Researcher: The target is a Uma2 family endonuclease from Phyllobacteriaceae.

Target sequence: MAVVTRPASMTAADFIVWAQQQGDRRFELENGEPLELSAEKARHALAKHATARALEDAIDRTGLDCRVFPDGMTVVVNEQTVRLPDAAVQCTPFDLDSTVLAEPIILVEIVSPSSAYRDENHKLAEYFTVPSVMHYLLVDPVGRRVVHFSRTGQPGRLDTRIVTEGTLTLAPPDIEIAVLDLFGDI

Starting binder: MPNDPNVDFAEYSDEELEEYKKAFPELKKLFDSLYGGNGKMPEKFEFTLTLENIYAQIKFLFFILFGYK

Co-folded model of the target and the binder:
Amino acid sequence: MAVVTRPASMTAADFIVWAQQQGDRRFELENGEPLELSAEKARHALAKHATARALEDAIDRTGLDCRVFPDGMTVVVNEQTVRLPDAAVQCTPFDLDSTVLAEPIILVEIVSPSSAYRDENHKLAEYFTVPSVMHYLLVDPVGRRVVHFSRTGQPGRLDTRIVTEGTLTLAPPDIEIAVLDLFGDI
Amino acid sequence: MPNDPNVDFAEYSDEELEEYKKAFPELKKLFDSLYGGNGKMPEKFEFTLTLENIYAQIKFLFFILFGYK
Repeated sequence: MAVVTRPASMTAADFIVWAQQQGDRRFELENGEPLELSAEKARHALAKHATARALEDAIDRTGLDCRVFPDGMTVVVNEQTVRLPDAAVQCTPFDLDSTVLAEPIILVEIVSPSSAYRDENHKLAEYFTVPSVMHYLLVDPVGRRVVHFSRTGQPGRLDTRIVTEGTLTLAPPDIEIAVLDLFGDI
Repeated sequence: MPNDPNVDFAEYSDEELEEYKKAFPELKKLFDSLYGGNGKMPEKFEFTLTLENIYAQIKFLFFILFGYK
């Protein structure tokens, strides 16, 4: 009779504690397995910063009680999957001592075209299982476009916009951002 | 570095591509807008995804945007 060993699988709760012990190394949890994030290219970093700044400026113009979180905040998708979006917005109260953002309304990913087809396509469905999420922005600084997915009033449907210029309205929480501000132009 | 581009770019056969276009007519419109004319992305393109077949639609959408040559 052969002995079968199962691979160890980490829960989201265990991952959150474990991740705090990893110093500056950053991980996501994918189906119970911690995966270290890749080194970041300058274009990605600049677009990430520019997008977070555009969101902050829009929130400031409106006076909304919302906060933009740059990367490093975790979003729990389920008991075996935890993500680190490139930016997030939350408009409800939060715990300053938490590493978890429980009620994000907007999630942002800055993508490389060479990997987006294979690596990022699962995140769209995952993020919209988080009930607070109303908008998901996929920012492509190389292709110079934004793919905007938004929750509708009809369950099972997402409005989708692909925009290359002009403005993008995110309602709720009723903010407007200029698309060309998101790509990190120098 | 990428593998042989011709081998890697065959994720959908011509027959499979036509089947996906029939199954997802909104994504066919996007494909035709990008590759059936002057090749310029319109300023804005809108459509609706349904969650019933969300993985297939997302996979095809991302192929259109990032994988199709």

Modeller: Every structure here, and every gain, loss or tie in binding, is computed rather than measured.

Researcher: The first candidate is L61→R, in the binder's third helix, where leucine rests against target F149. True or false: it costs binding.

Modeller: True, a large predicted loss, with no reliable docked arrangement. A charge probably suits this aromatic patch poorly. The starting design remains the baseline.

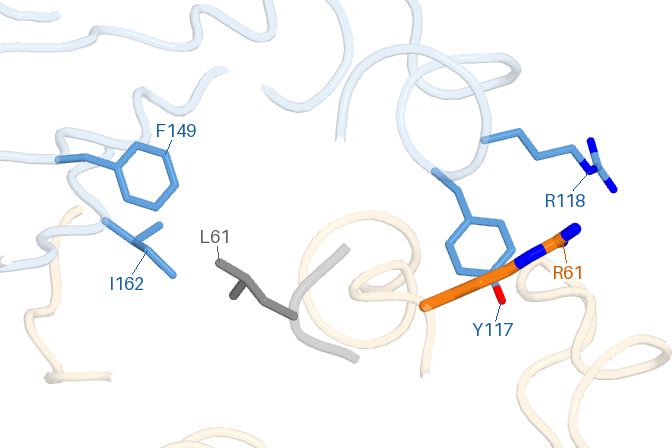
L61→R overlaid on the earlier pose near target Y117, R118, F149 and I162, with the old side chain gray, the new one orange and target residues blue. Each close-up shows one of several predicted models, with close polar atoms joined by dashes; the text counts only contacts that most of the models share.

Researcher: Binder loop residue F45 makes a backbone hydrogen bond with target I162. Is F45→L a good idea or a bad one?

Modeller: Bad; predicted binding drops. The bond survives, and binder T48 gains one to target D159, so the contacts don't explain it.

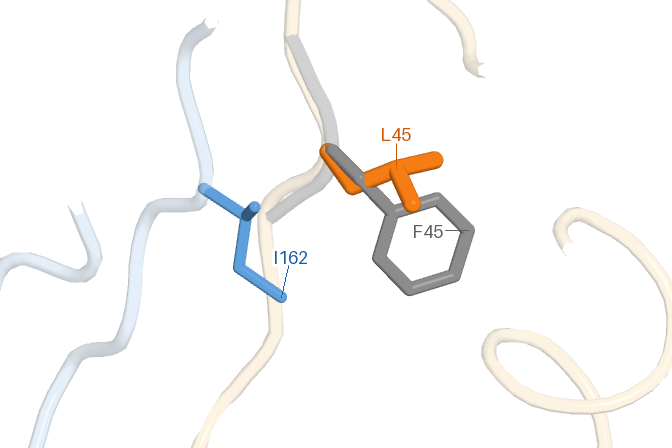
F45→L beside target I162.

Researcher: Binder L30, in the second helix, touches target I162. Loop residue E43 hydrogen-bonds to target T164 and lies against the like-charged E165. Is L30→Q with E43→D a gain or a loss?

Modeller: Seemingly a large loss: the model finds no convincing complex. Polar glutamine may cover I162 poorly, but neither mutation is isolated.

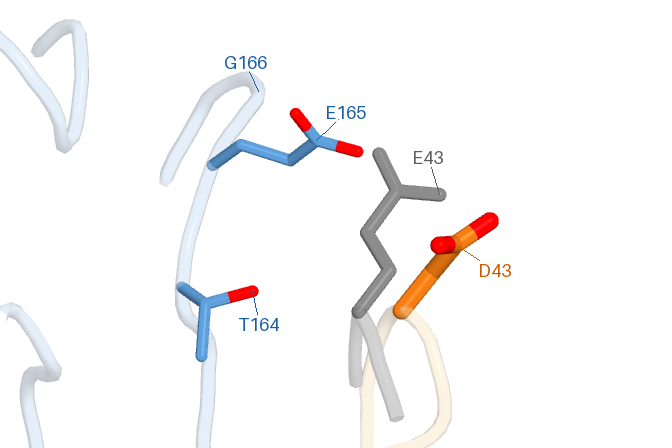
E43→D near target T164, E165 and G166.

Researcher: On the binder's strand, T48 touches target R157, while L49 meets target F149 and pairs backbones with L158. Does T48→M with L49→M compromise binding?

Modeller: No, it is predicted to match the baseline, which stays. M48 spreads over target T152, R157, L158 and D159, and M49 keeps leucine's contacts. Methionine seems an adequate hydrophobic substitute at 49.

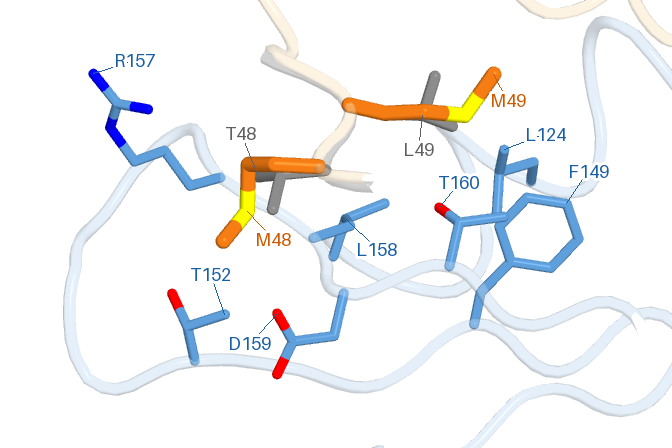
L49→M and T48→M with target F149, T152, R157, L158 and D159.

Researcher: What do F47→S, L49→Q and L51→Y together do to the complex? These strand residues pair with target T160, L158 and G156, and pack against T160 and I162, F149, and G156 and L158, respectively.

Modeller: They weaken it greatly, by prediction. The backbone pairing holds and Y51 adds a hydrogen bond to target R151, but S47 and Q49 lose their packing. I infer that pairing needs hydrophobic support, though the mutations can't be separated.

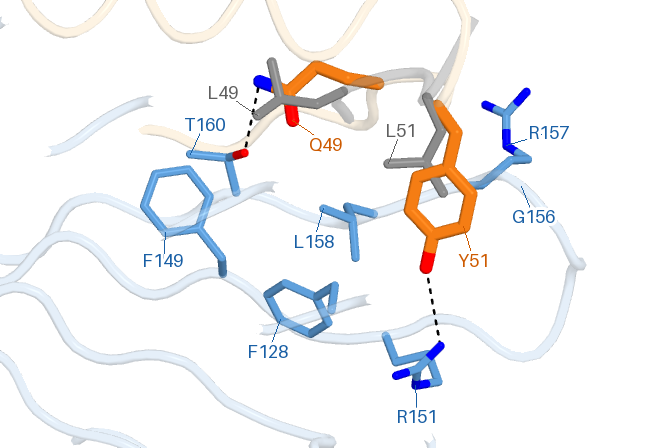
L51→Y and L49→Q near target F149, R151, G156 and L158.

Researcher: Binder loop residue E11 touches and hydrogen-bonds to target Y117. F62, in the third helix, contacts target A116, Y117, E120, N121 and L138. Your verdict on E11→L with F62→L: help, hindrance or neither?

Modeller: Neither, in the model. L11 has no lasting contact and L62 keeps only Y117 and E120. A smaller hydrophobic group at 62 apparently suffices here, but the baseline stands.

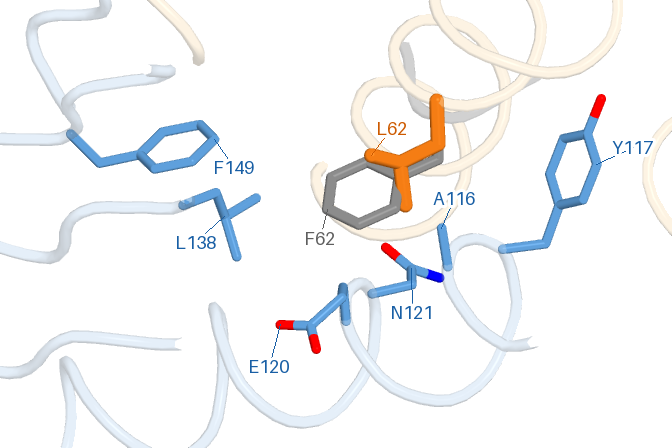
F62→L among target A116, Y117, E120, N121 and L138.

Researcher: True or false: E11→V alone, replacing that partner of target Y117, costs binding.

Modeller: False; predicted binding is retained, and the baseline is unchanged. Valine makes no stable contact, suggesting that the glutamate's hydrogen bond is dispensable.

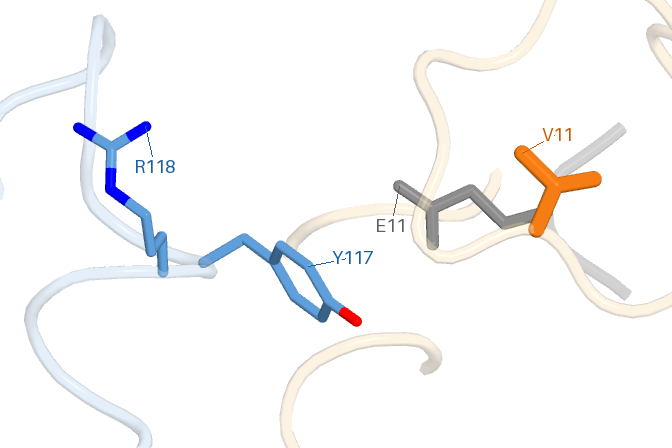
E11→V near target Y117 and R118.

Researcher: Good idea or bad: E43→A, L49→Y and F62→L? The old residues sit at target T164 and E165, at F149 and L158, and around Y117, respectively.

Modeller: Bad; expected affinity falls. A43 keeps the backbone pairing with T164, L62 touches Y117, E120 and N121, and Y49 trades F149 for target T160. Since F62→L was tolerated earlier, I suspect the other two, perhaps tyrosine's bulk.

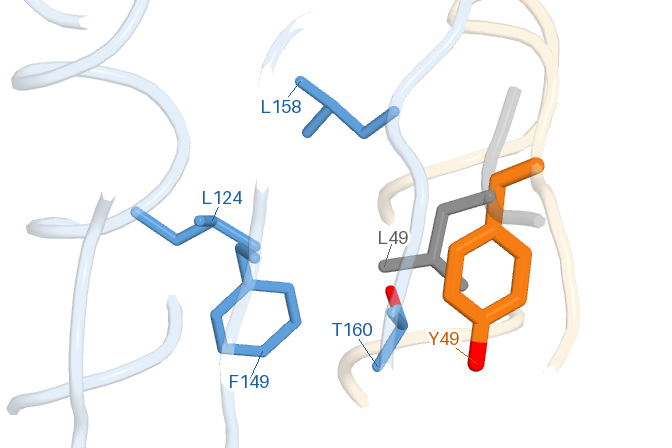
L49→Y near target L124, F149, L158 and T160.

Researcher: In the binder's third helix, L65 lies against target R145 and I162, and its backbone hydrogen-bonds to R145. Is L65→Y a gain or a loss?

Modeller: A large computed loss. Tyrosine touches both residues, but the hydrogen bond disappears, as does binder L30's contact with I162. The ring may be too big for this spot.

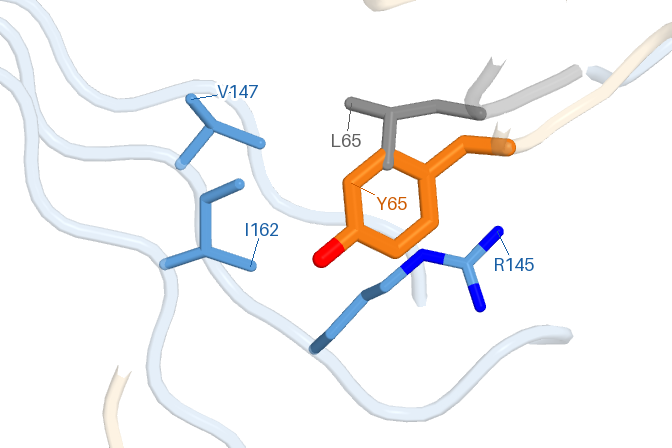
L65→Y beside target R145, V147 and I162.

Researcher: Binder E46 forms a salt bridge with target R161, F47 covers target T160 and I162, and Q57, in the third helix, has no steady partner. Do E46→D, F47→L and Q57→P together compromise binding?

Modeller: No, they are a predicted improvement and make the new baseline. D46 loses the bridge, while L47 stays paired with T160 and adds a hydrogen bond to it. Binder F45 now meets target I162, and binder I54 meets target L124. Repacking may help, but no single mutation can take the credit.

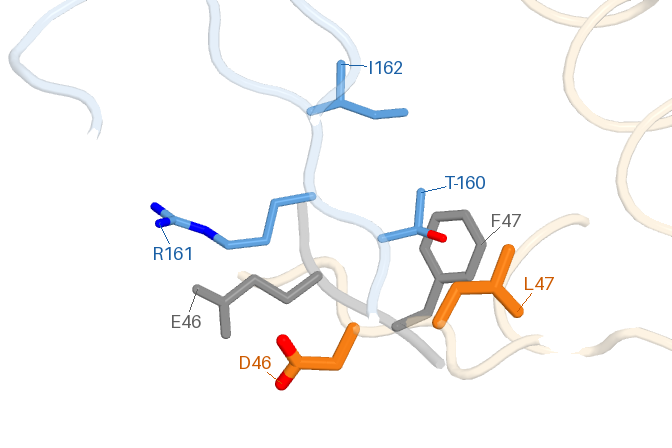
F47→L and E46→D beside target T160, R161 and I162.

Researcher: Binder E11 now lacks a steady contact, and L47 sits against target T160. What does E11→Q with L47→N do to the complex?

Modeller: It weakens it sharply in the prediction, leaving no dependable pose. Position 11 tolerated other changes, so the polar asparagine at 47 is the likelier cause.

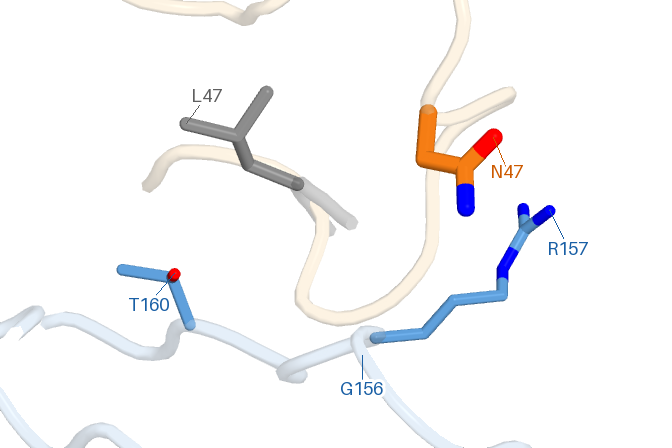
L47→N overlaid on the earlier pose near target G156, R157 and T160.

Researcher: Y55, in the binder's third helix, leans on target A125. What is your verdict on Y55→W?

Modeller: A predicted help, so it joins the baseline. Tryptophan keeps A125 and reaches target H122. Binder D46 also bridges to target R161, and binder T50 meets target R157. The benefit could come from the ring or from these adjustments farther away.

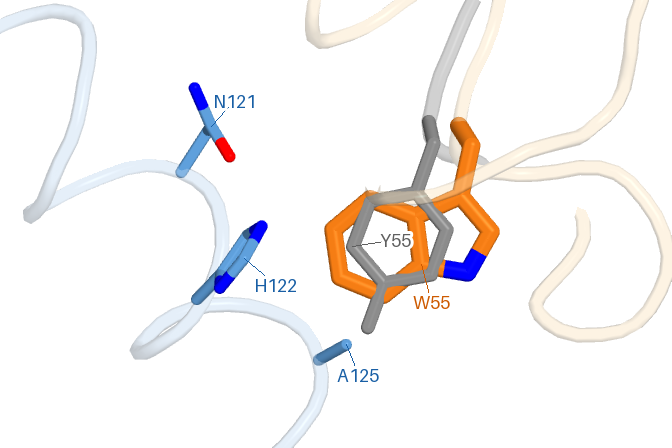
Y55→W near target N121, H122 and A125.

Researcher: Binder L61 touches target F149, and L65 contacts target I162 and R145. True or false: L61→G with L65→Q costs binding.

Modeller: True, and heavily: no credible complex is predicted. Both mutations remove hydrophobic surface from the same helix face, and glycine may also loosen the helix.

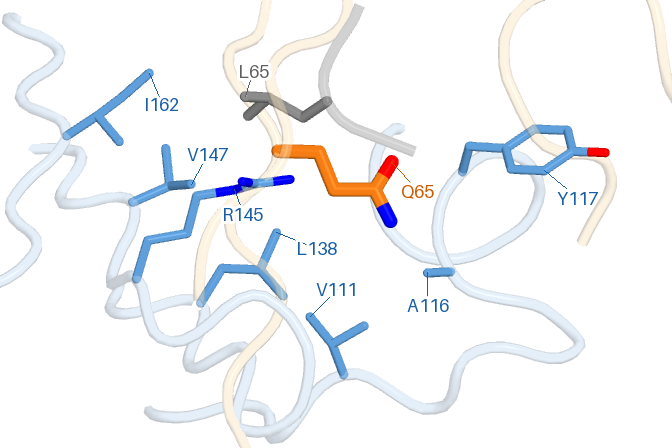
L65→Q overlaid on the earlier pose near target R145, V147 and I162.

Researcher: Binder loop residue I54 grazes target A125 and L158, and W55 lies on target H122 and A125. Is I54→S with W55→P a good idea or a bad one?

Modeller: Good; predicted affinity rises, and both enter the baseline. Neither new residue holds a target contact, and binder P5 loses a backbone hydrogen bond to H122, so contacts don't explain the gain. Proline might favor a useful turn into the helix. A ring at 55 appears unnecessary.

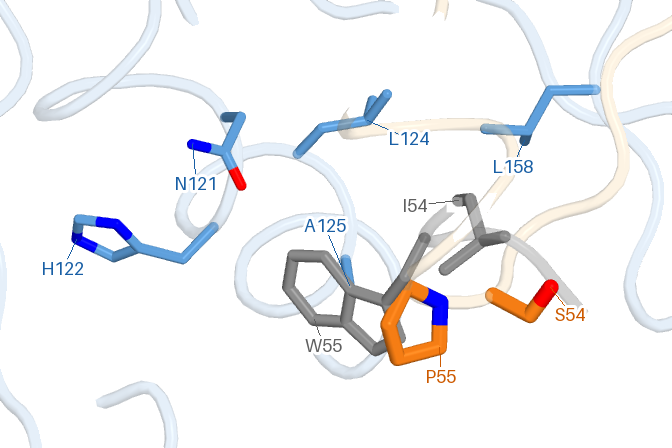
W55→P and I54→S near target H122, A125 and L158.

Researcher: In this baseline, binder loop residue F9 touches target Y117 and hydrogen-bonds to it through the backbone. L47 now pairs with target I162, two residues along from its earlier partner. Is F9→Y with L47→M a gain or a loss?

Modeller: Seemingly a loss, as modelled. The binder shifts: Y9 leaves the target, M47 pairs with target T160 again, and binder K44 loses its salt bridge to target E165. The newer strand alignment may be preferable, though either mutation could have disturbed it.

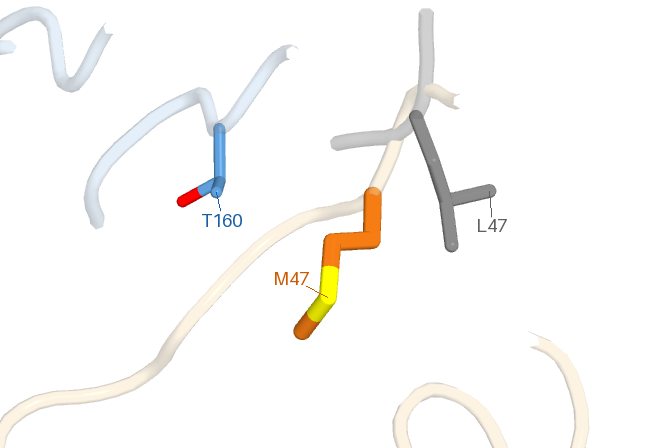
L47→M beside target T160, with the old binder overlaid on the new pose.

Researcher: In the binder's loops, M41 just brushes target R145, while N53 pairs with target G156 and touches L158. Does M41→P with N53→I compromise binding?

Modeller: No, it is a predicted improvement, and both are kept. P41 still only brushes R145. I53 retains asparagine's contacts and adds target A125, while binder E11 replaces F9 in hydrogen-bonding to target Y117. Isoleucine plausibly suits the nonpolar A125 and L158, though its effect isn't isolated.

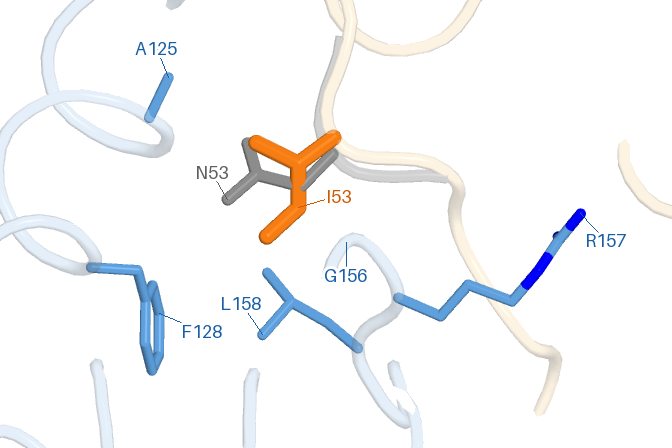
N53→I among target A125, F128, G156, R157 and L158.

Researcher: Which design is best overall?

Modeller: That last candidate, carrying M41→P, E46→D, F47→L, N53→I, I54→S, Y55→P and Q57→P. It is predicted to bind far better than the start, with a confidently modelled interface.

Final binder: MPNDPNVDFAEYSDEELEEYKKAFPELKKLFDSLYGGNGKPPEKFDLTLTLEISPAPIKFLFFILFGYK

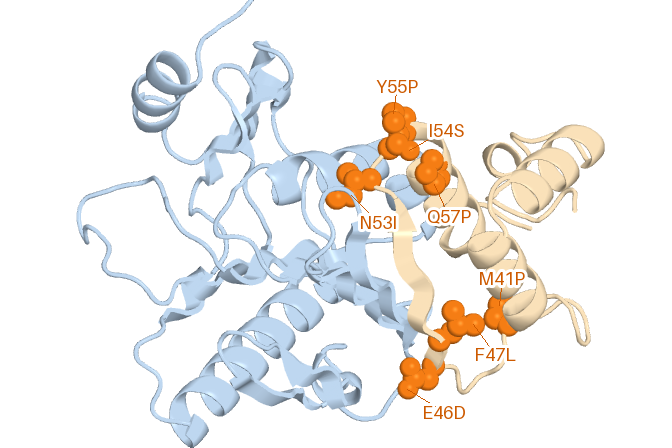
The final complex, with the target pale blue, the binder pale orange and side chains that differ from the start as orange spheres.

Researcher: What does this target want from a binder?

Modeller: The predictions favor a strand paired along the target's exposed edge, with binder F45, L47, L49, L51 and I53 meeting target T164, I162, T160, L158 and G156. They favor hydrophobic side chains there, notably phenylalanine at 45 and leucine at 47. Binder K44, D46 and D8 supply complementary charges for target E165, R161 and R118, though their value is not isolated.

They also favor a hydrophobic helix face: binder I58, L61, F62, F63, L65 and F66 cover the target surface around Y117, L124, F149 and I162, with L30 alongside. Leucine suits 61 and 65, whereas 11 and 62 allow some variation, and 54 and 55 need no direct contact. The predictions argue against charge at 61, a bulky ring at 65 and, less certainly because those mutations came in groups, polar replacements at 30, 47, 49 and 65.